Single edits to a minibinder against an actinomycete DUF4387 protein

The target is a DUF4387 domain-containing protein from Actinomycetes, and the sequence used may be just one domain of it.

Target sequence: MTSTLGEVAELVRSKNAGPFWLTIDVFLANVDDYARVVGSPLTDAAFIADTYQVAADSVRIFTLPHLNAVKVSVPRPSVQGSLYDTDLHAGQQYVALLGTIID

The starting design is a 77-residue minibinder: GLYIEEDEDIWIISAEAKSGDYAVAFFFKNPDGSVYVEVFVLIDGEIKEEDYDIPDEEEALEFLEEIEEEFEELINN

Structure prediction before any mutation:
Amino acid sequence: MTSTLGEVAELVRSKNAGPFWLTIDVFLANVDDYARVVGSPLTDAAFIADTYQVAADSVRIFTLPHLNAVKVSVPRPSVQGSLYDTDLHAGQQYVALLGTIID
Amino acid sequence: GLYIEEDEDIWIISAEAKSGDYAVAFFFKNPDGSVYVEVFVLIDGEIKEEDYDIPDEEEALEFLEEIEEEFEELINN
């Protein structure tokens, strides 16, 4: 079965984790969907690094089976609150991941 | 049980009770020495979240001790 992250996840969100980290949380409704997402590119540091244009060794991925959740954190590539930061609170940064293919 | 993990920039503490209740806290270390803390608590199937901005590592370690005590209470109940 092939789906996208946006179709499978109960919630995908992004936010600042302090002034220097961006974090993306993915919440799944059940253990089966959680396992599918854990086995996807969402947990591949190289894929995440390419998506957010950061070094692969700066990517932090946390699988949280008790919460049926995956947390992905990366350094922010730009200074929060600059005049050109169109997403000051990082609320739209998750959109880049919604098309991720989930087997 | 009570579990503590450390990545280079992120400390993680978690606890699981026999009831299935669970808690985890992430301590994100920033280059300026400040620490952002995000706490998730799962009680009776409901997730609650809190976050904290802490100005330096010394205060963050004091907060970690408070979190350890709270998580130990979760385990023992």
């Amino acid at each position: 079965m092939t789906s996208t992250l946006g179709e499978v996840a109960e919630l995908v969100r992004s936010k600042n984790a302090g002034p220097f980290w961006l974090t993306i949380d993915v919440f799944l409704a059940n253990v089966d969907d959680y396992a599918r997402v854990v086995g996807s590119p969402l947990t591949d540091a190289a894929f995440i690094a390419d998506t957010y244009q950061v070094a692969a060794d700066s990517v932090r991925i946390f699988t949280l089976p008790h919460l049926n959740a995956v947390k992905v954190s990366v350094p922010r590539p730009s200074v929060q609150g600059s005049l050109y930061d169109t997403d000051l609170h990082a609320g739209q940064q998750y959109v880049a991941l919604l098309g991720t293919i989930i087997d | 049980g009570l579990y503590i993990e450390e990545d280079e920039d992120i400390w993680i503490i978690s606890a699981e009770a026999k009831s299935g209740d669970y808690a985890v806290a992430f301590f994100f270390k920033n280059p300026d020495g400040s620490v952002y803390v995000e706490v998730f608590v799962l009680i009776d199937g409901e997730i609650k979240e809190e976050d904290y901005d802490i100005p330096d590592e010394e205060e963050a370690l004091e907060f970690l001790e408070e979190i350890e005590e709270e998580f130990e209470e979760l385990i023992n109940n």

The site on the target is mostly a face of β-strands, where hydrophobic residues (A17, W21, F27, F62, L64) lie among positive charges (R13, K15, R60, K71). It also takes in the G18–P19–F20 loop and the helical residues H66 and L67. All structures and binding outcomes here are computed, and none has been measured. Each step makes one edit to the baseline, meaning the best design so far.

1. Y22K replaces a tyrosine on the binder's third strand that rests against target H66 and L67. Predicted binding is sharply reduced, so tyrosine stays. The lysine still touches L67 and hydrogen bonds to the H66 backbone, but it does not pack against that histidine, and binder E16 loses its hold on H66 too. The new bond probably cannot make up for what the ring provides.

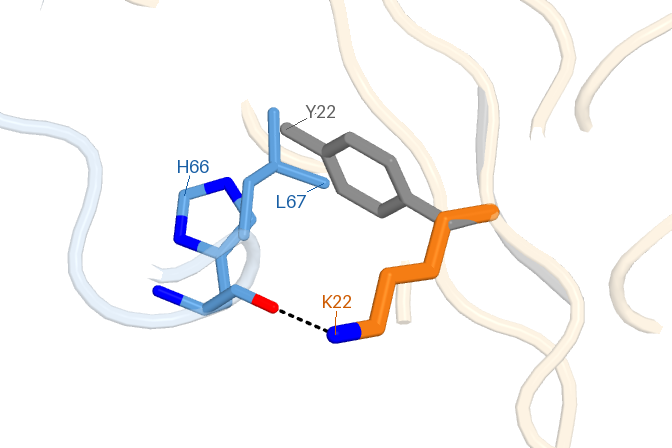
Y22K beside target H66 and L67, with the old binder overlaid on the new pose, the old side chain gray, the new one orange and target residues blue. Dashes in these pictures mark polar contacts in a single prediction; the discussion ignores those that don't recur across predictions.

2. F26M changes a third-strand phenylalanine that sits against target F62, L64 and K71. The edit is predicted to be harmful and is dropped. Methionine reaches F62 and K71 but misses L64, and binder D7 loses its salt bridge to target R60. A flexible chain likely covers this patch less well than a flat ring.

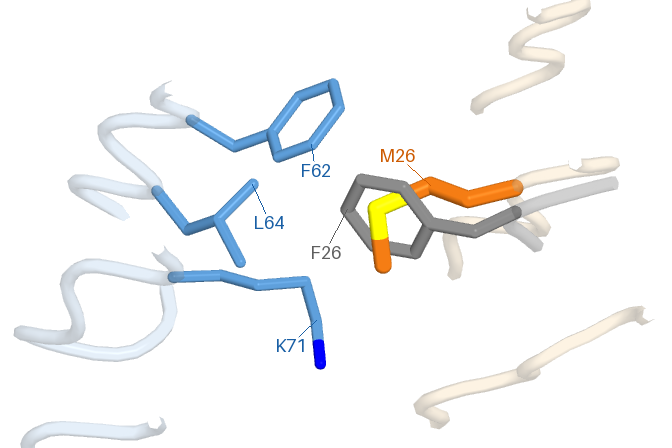
F26M shown with target F62, L64 and K71.

3. F40Y adds a hydroxyl to a fourth-strand ring that contacts target F27, L67 and K71. Predicted binding is reduced, and the baseline stands. Tyrosine hydrogen bonds to target R13 and K71 but gives up F27, while binder E38 loses its salt bridge to R13. The new bonds may not repay the lost packing and the cost of taking a hydroxyl out of water.

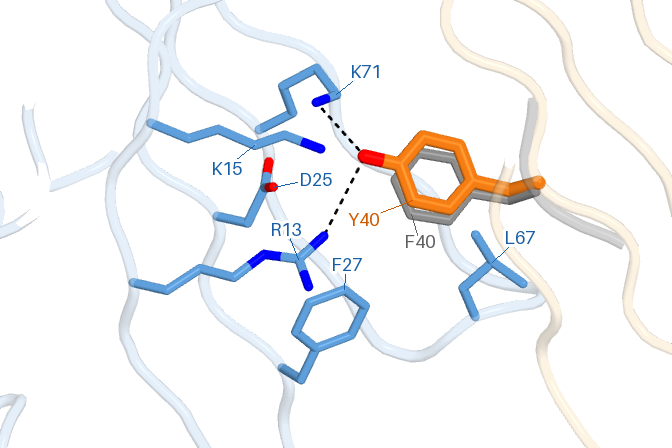
F40Y among target R13, K15, D25, F27, L67 and K71.

4. N30K swaps out a third-strand asparagine lying against P19 and F20 of the target loop. This is predicted to be harmful and is not kept. Lysine retains both contacts and adds target G18, which binder Y36 stops touching. One reading is that a long side chain crowds its neighbor at the loop.

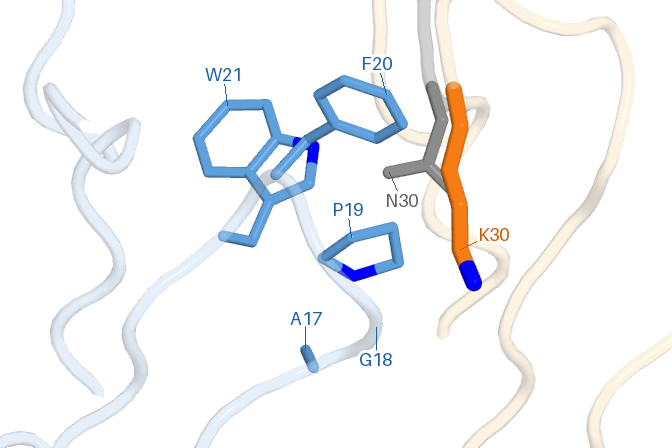
N30K next to the target stretch from A17 to W21.

5. F26Y puts a hydroxyl on the binder ring that meets target F62, L64 and K71. With it, predicted binding is reduced, so phenylalanine remains. Tyrosine touches the same residues, but target W21 loses its contact with binder D9 and its hydrogen bond with the binder K29 backbone. The hydroxyl may shift how the binder sits.

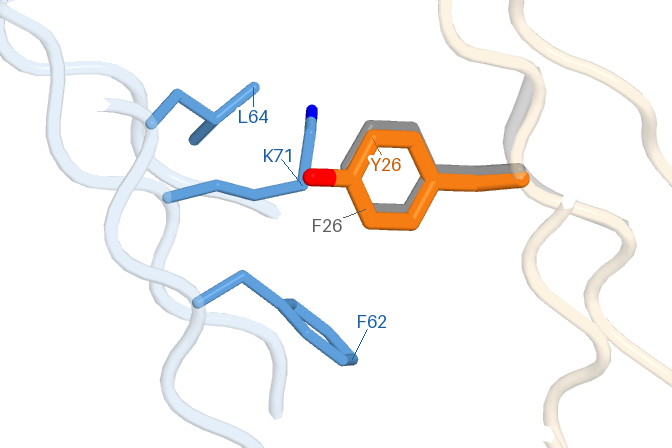
F26Y with target F62, L64 and K71.

6. Y22S removes the binder ring that lies on target H66 and L67. The edit is predicted to be harmful and is discarded. Serine only grazes those residues. Together with the lysine result, this suggests that the target helix is best covered by a broad side chain such as an aromatic ring.

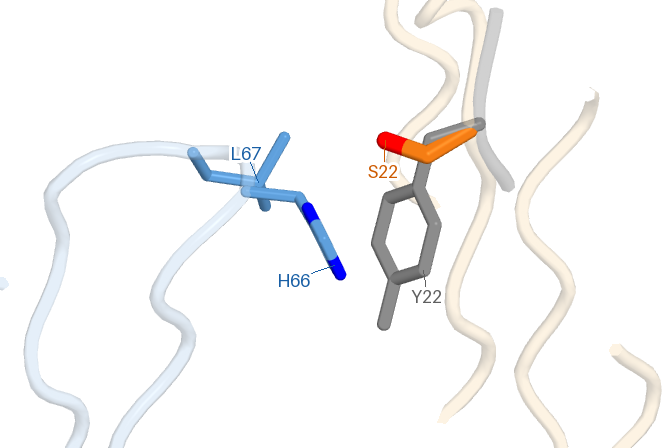
Y22S beside target H66 and L67.

7. E38Y replaces a fourth-strand glutamate that forms salt bridges with target R13, K15 and K71, close to the like-charged target D25. Predicted binding is greatly reduced, and glutamate is retained. The variant has no reliably modelled pose, so its contacts cannot be read. Most likely the positive cluster needs a countercharge, though the bulk of tyrosine could also matter.

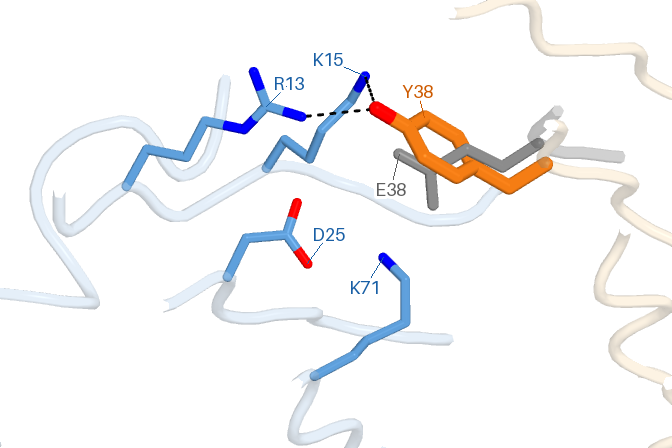
E38Y with target R13, K15, D25 and K71.

8. Y36S shortens a fourth-strand tyrosine that covers target A17 and G18. Predicted binding is reduced, leaving the baseline as it is. Serine makes only glancing contact with A17, G18 and P19. Alanine and glycine leave a fairly flat surface, which a ring probably covers better.

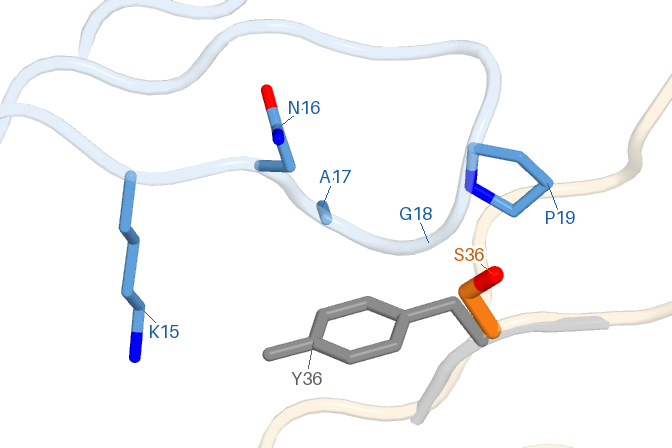
Y36S alongside the target stretch from K15 to P19.

9. F28L alters a third-strand phenylalanine in contact with target A17, W21 and S73. It is predicted to be harmful and is set aside. Leucine touches only W21, and the hydrogen bond between the binder K29 backbone and W21 disappears. The branched side chain may disturb the local fit.

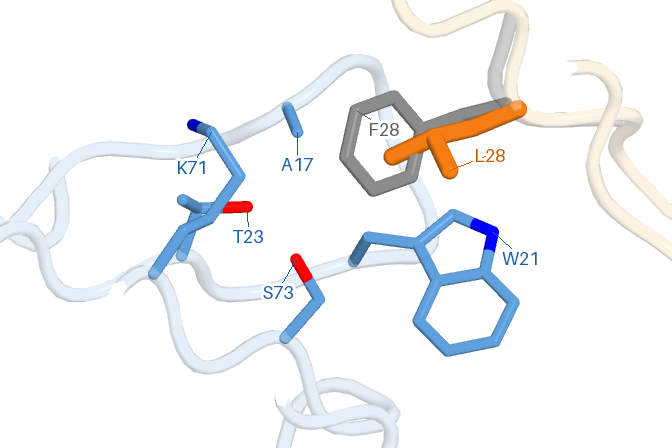
F28L among target A17, W21, T23, K71 and S73.

10. N30S trims the binder asparagine that touches target P19 and F20. Predicted binding is improved, and N30S joins the baseline. Serine keeps only the P19 contact, while binder I10 now reaches target W21. Given the lysine result, a smaller residue plausibly lets the binder settle more comfortably against the loop.

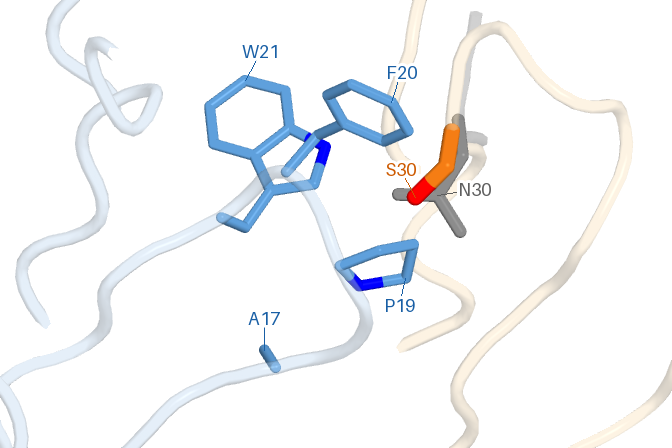
N30S with target A17, P19, F20 and W21.

11. Y36E replaces the tyrosine over target A17 and G18, which in this baseline also hydrogen bonds to target K15. The edit is predicted to be harmful and is not carried forward. Glutamate still touches A17 and G18 and bonds to the G18 backbone, but binder F40 loses target F27 and binder E38 loses target R13. As with serine, the missing ring is a likely cause.

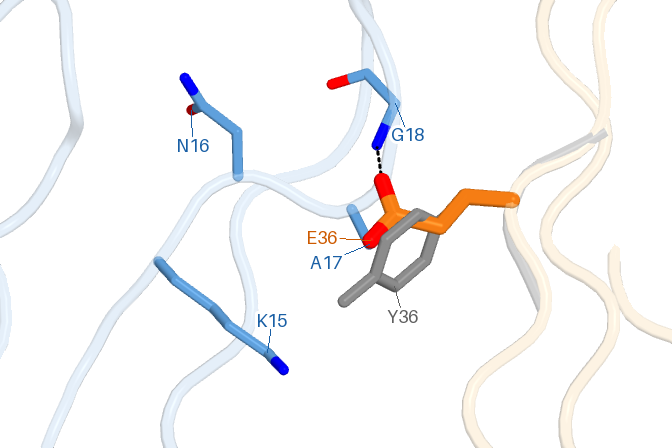
Y36E beside target K15, N16, A17 and G18.

12. F26W enlarges the binder ring set against target F62, L64 and K71. Predicted binding is reduced, so the baseline holds. Tryptophan keeps those partners, but binder F40 loses contact with K71. Since methionine and tyrosine also fall short, this patch seems matched to the size and nonpolar face of phenylalanine.

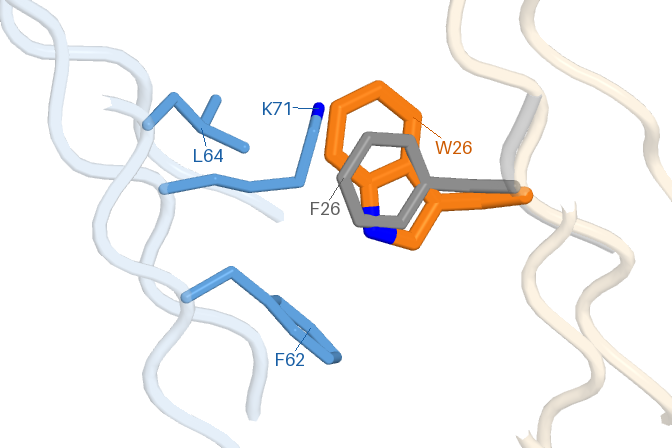
F26W shown with target F62, L64 and K71.

13. D9L changes a binder loop aspartate that touches target W21 and forms a salt bridge with target R60. The edit is predicted to be harmless, but it brings no gain and is not adopted. Leucine keeps W21 and gives up the bridge. That bridge may be dispensable because binder D7 can also pair with R60.

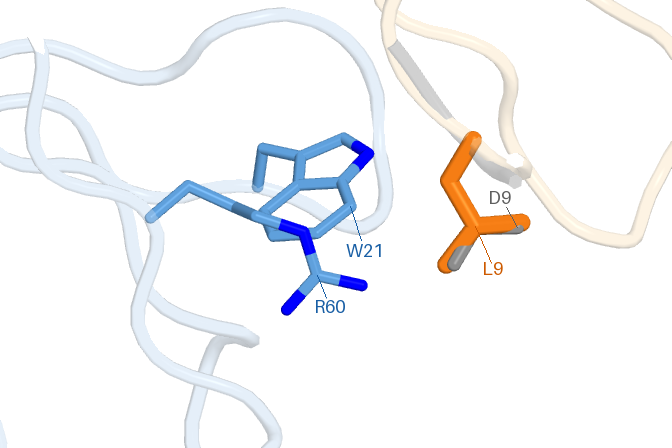
D9L next to target W21 and R60.

14. Y36H substitutes a smaller ring for the tyrosine that bonds to target K15 and covers A17 and G18. Predicted binding is essentially unchanged, and tyrosine stays. Histidine preserves the packing without the K15 hydrogen bond. Set beside serine and glutamate, this suggests that the ring matters more than the hydroxyl.

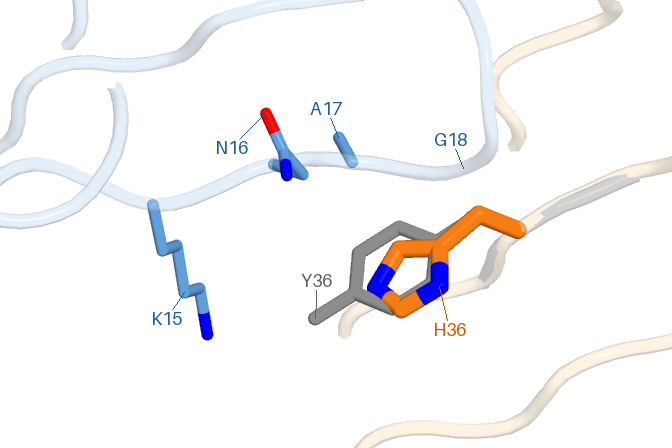
Y36H with target K15, N16, A17 and G18.

15. F28S removes the binder ring that now contacts target A17 and W21. This is predicted to be helpful, and the baseline takes F28S alongside N30S. Serine touches only W21, and binder F40 loses target F27. Binder D51 gains a salt bridge to target K15 as E38 loses its bridge to target R13, but the same exchange accompanies harmful and harmless edits, so the contacts do not clearly explain the gain. Unlike leucine, which was tried before N30S, serine preserves the K29 backbone bond to W21 and may simply leave more room.

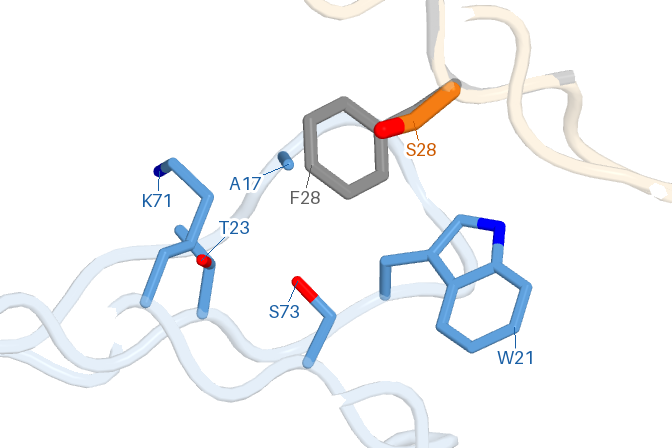
F28S among target A17, W21, T23, K71 and S73.

16. D9L is tried on the new baseline, where the aspartate still touches target W21 and pairs with R60. Once more predicted binding is about unchanged, and aspartate remains. Leucine again holds only W21, which supports the idea that this salt bridge adds little.

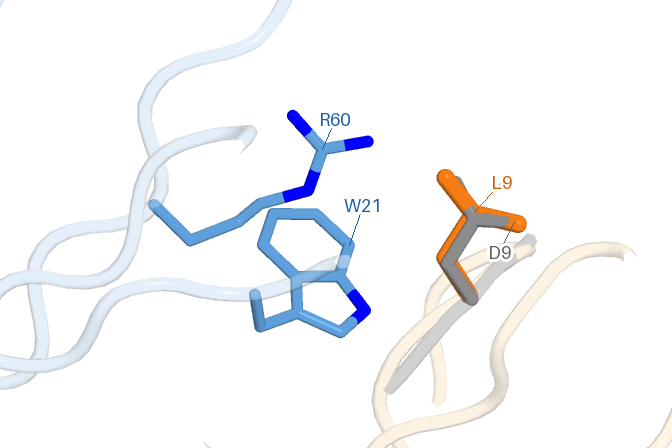
D9L shown with target W21 and R60.

17. S30Y puts a large ring in place of the binder serine that touches target P19. The edit is predicted to be very harmful, so serine is kept. Tyrosine contacts target A17, G18, F20 and W21 and bonds to the A17 backbone. However, binder D9 and I10 both lose W21, and D9 loses R60. Bulk here probably wins local contacts at the expense of the wider fit.

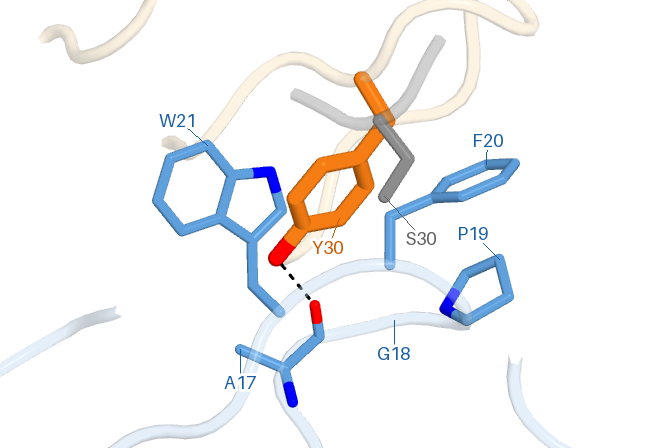
S30Y beside the target stretch from A17 to W21.

The best design overall is F28S+N30S. Its predicted binding is greatly improved over the start, and its interface is modelled with confidence.

Final sequence: GLYIEEDEDIWIISAEAKSGDYAVAFFSKSPDGSVYVEVFVLIDGEIKEEDYDIPDEEEALEFLEEIEEEFEELINN

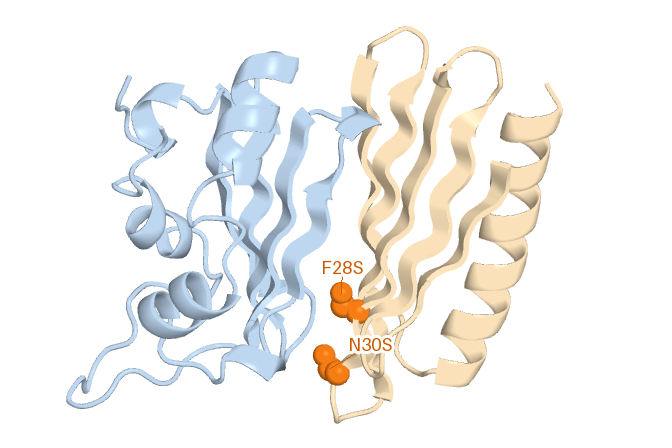
The final complex, with the target pale blue, the binder pale orange and the F28S+N30S side chains as orange spheres.

For this target, the predictions favor a binder with well-fitted rings and an acidic anchor. On the binder, that means phenylalanine at 26 against target F62, L64 and K71, phenylalanine at 40 against L67 and K71, and tyrosine at 22 over H66 and L67. Position 36 does well with tyrosine or histidine over target A17 and G18, and position 38 with glutamate facing the positive cluster around K15 and K71.

Near target W21 and the adjoining loop, the predictions favor serine at binder positions 28 and 30, with the K29 backbone hydrogen bond intact. Position 9 accepts either aspartate or leucine. The things to avoid are long or bulky residues at 30, leucine at 28, hydroxyls on the rings at 26 and 40, methionine or tryptophan at 26, and loss of the rings at 22 and 36 or the charge at 38. Extra contacts at an edited position are a poor guide to predicted binding unless the rest of the interface stays in place.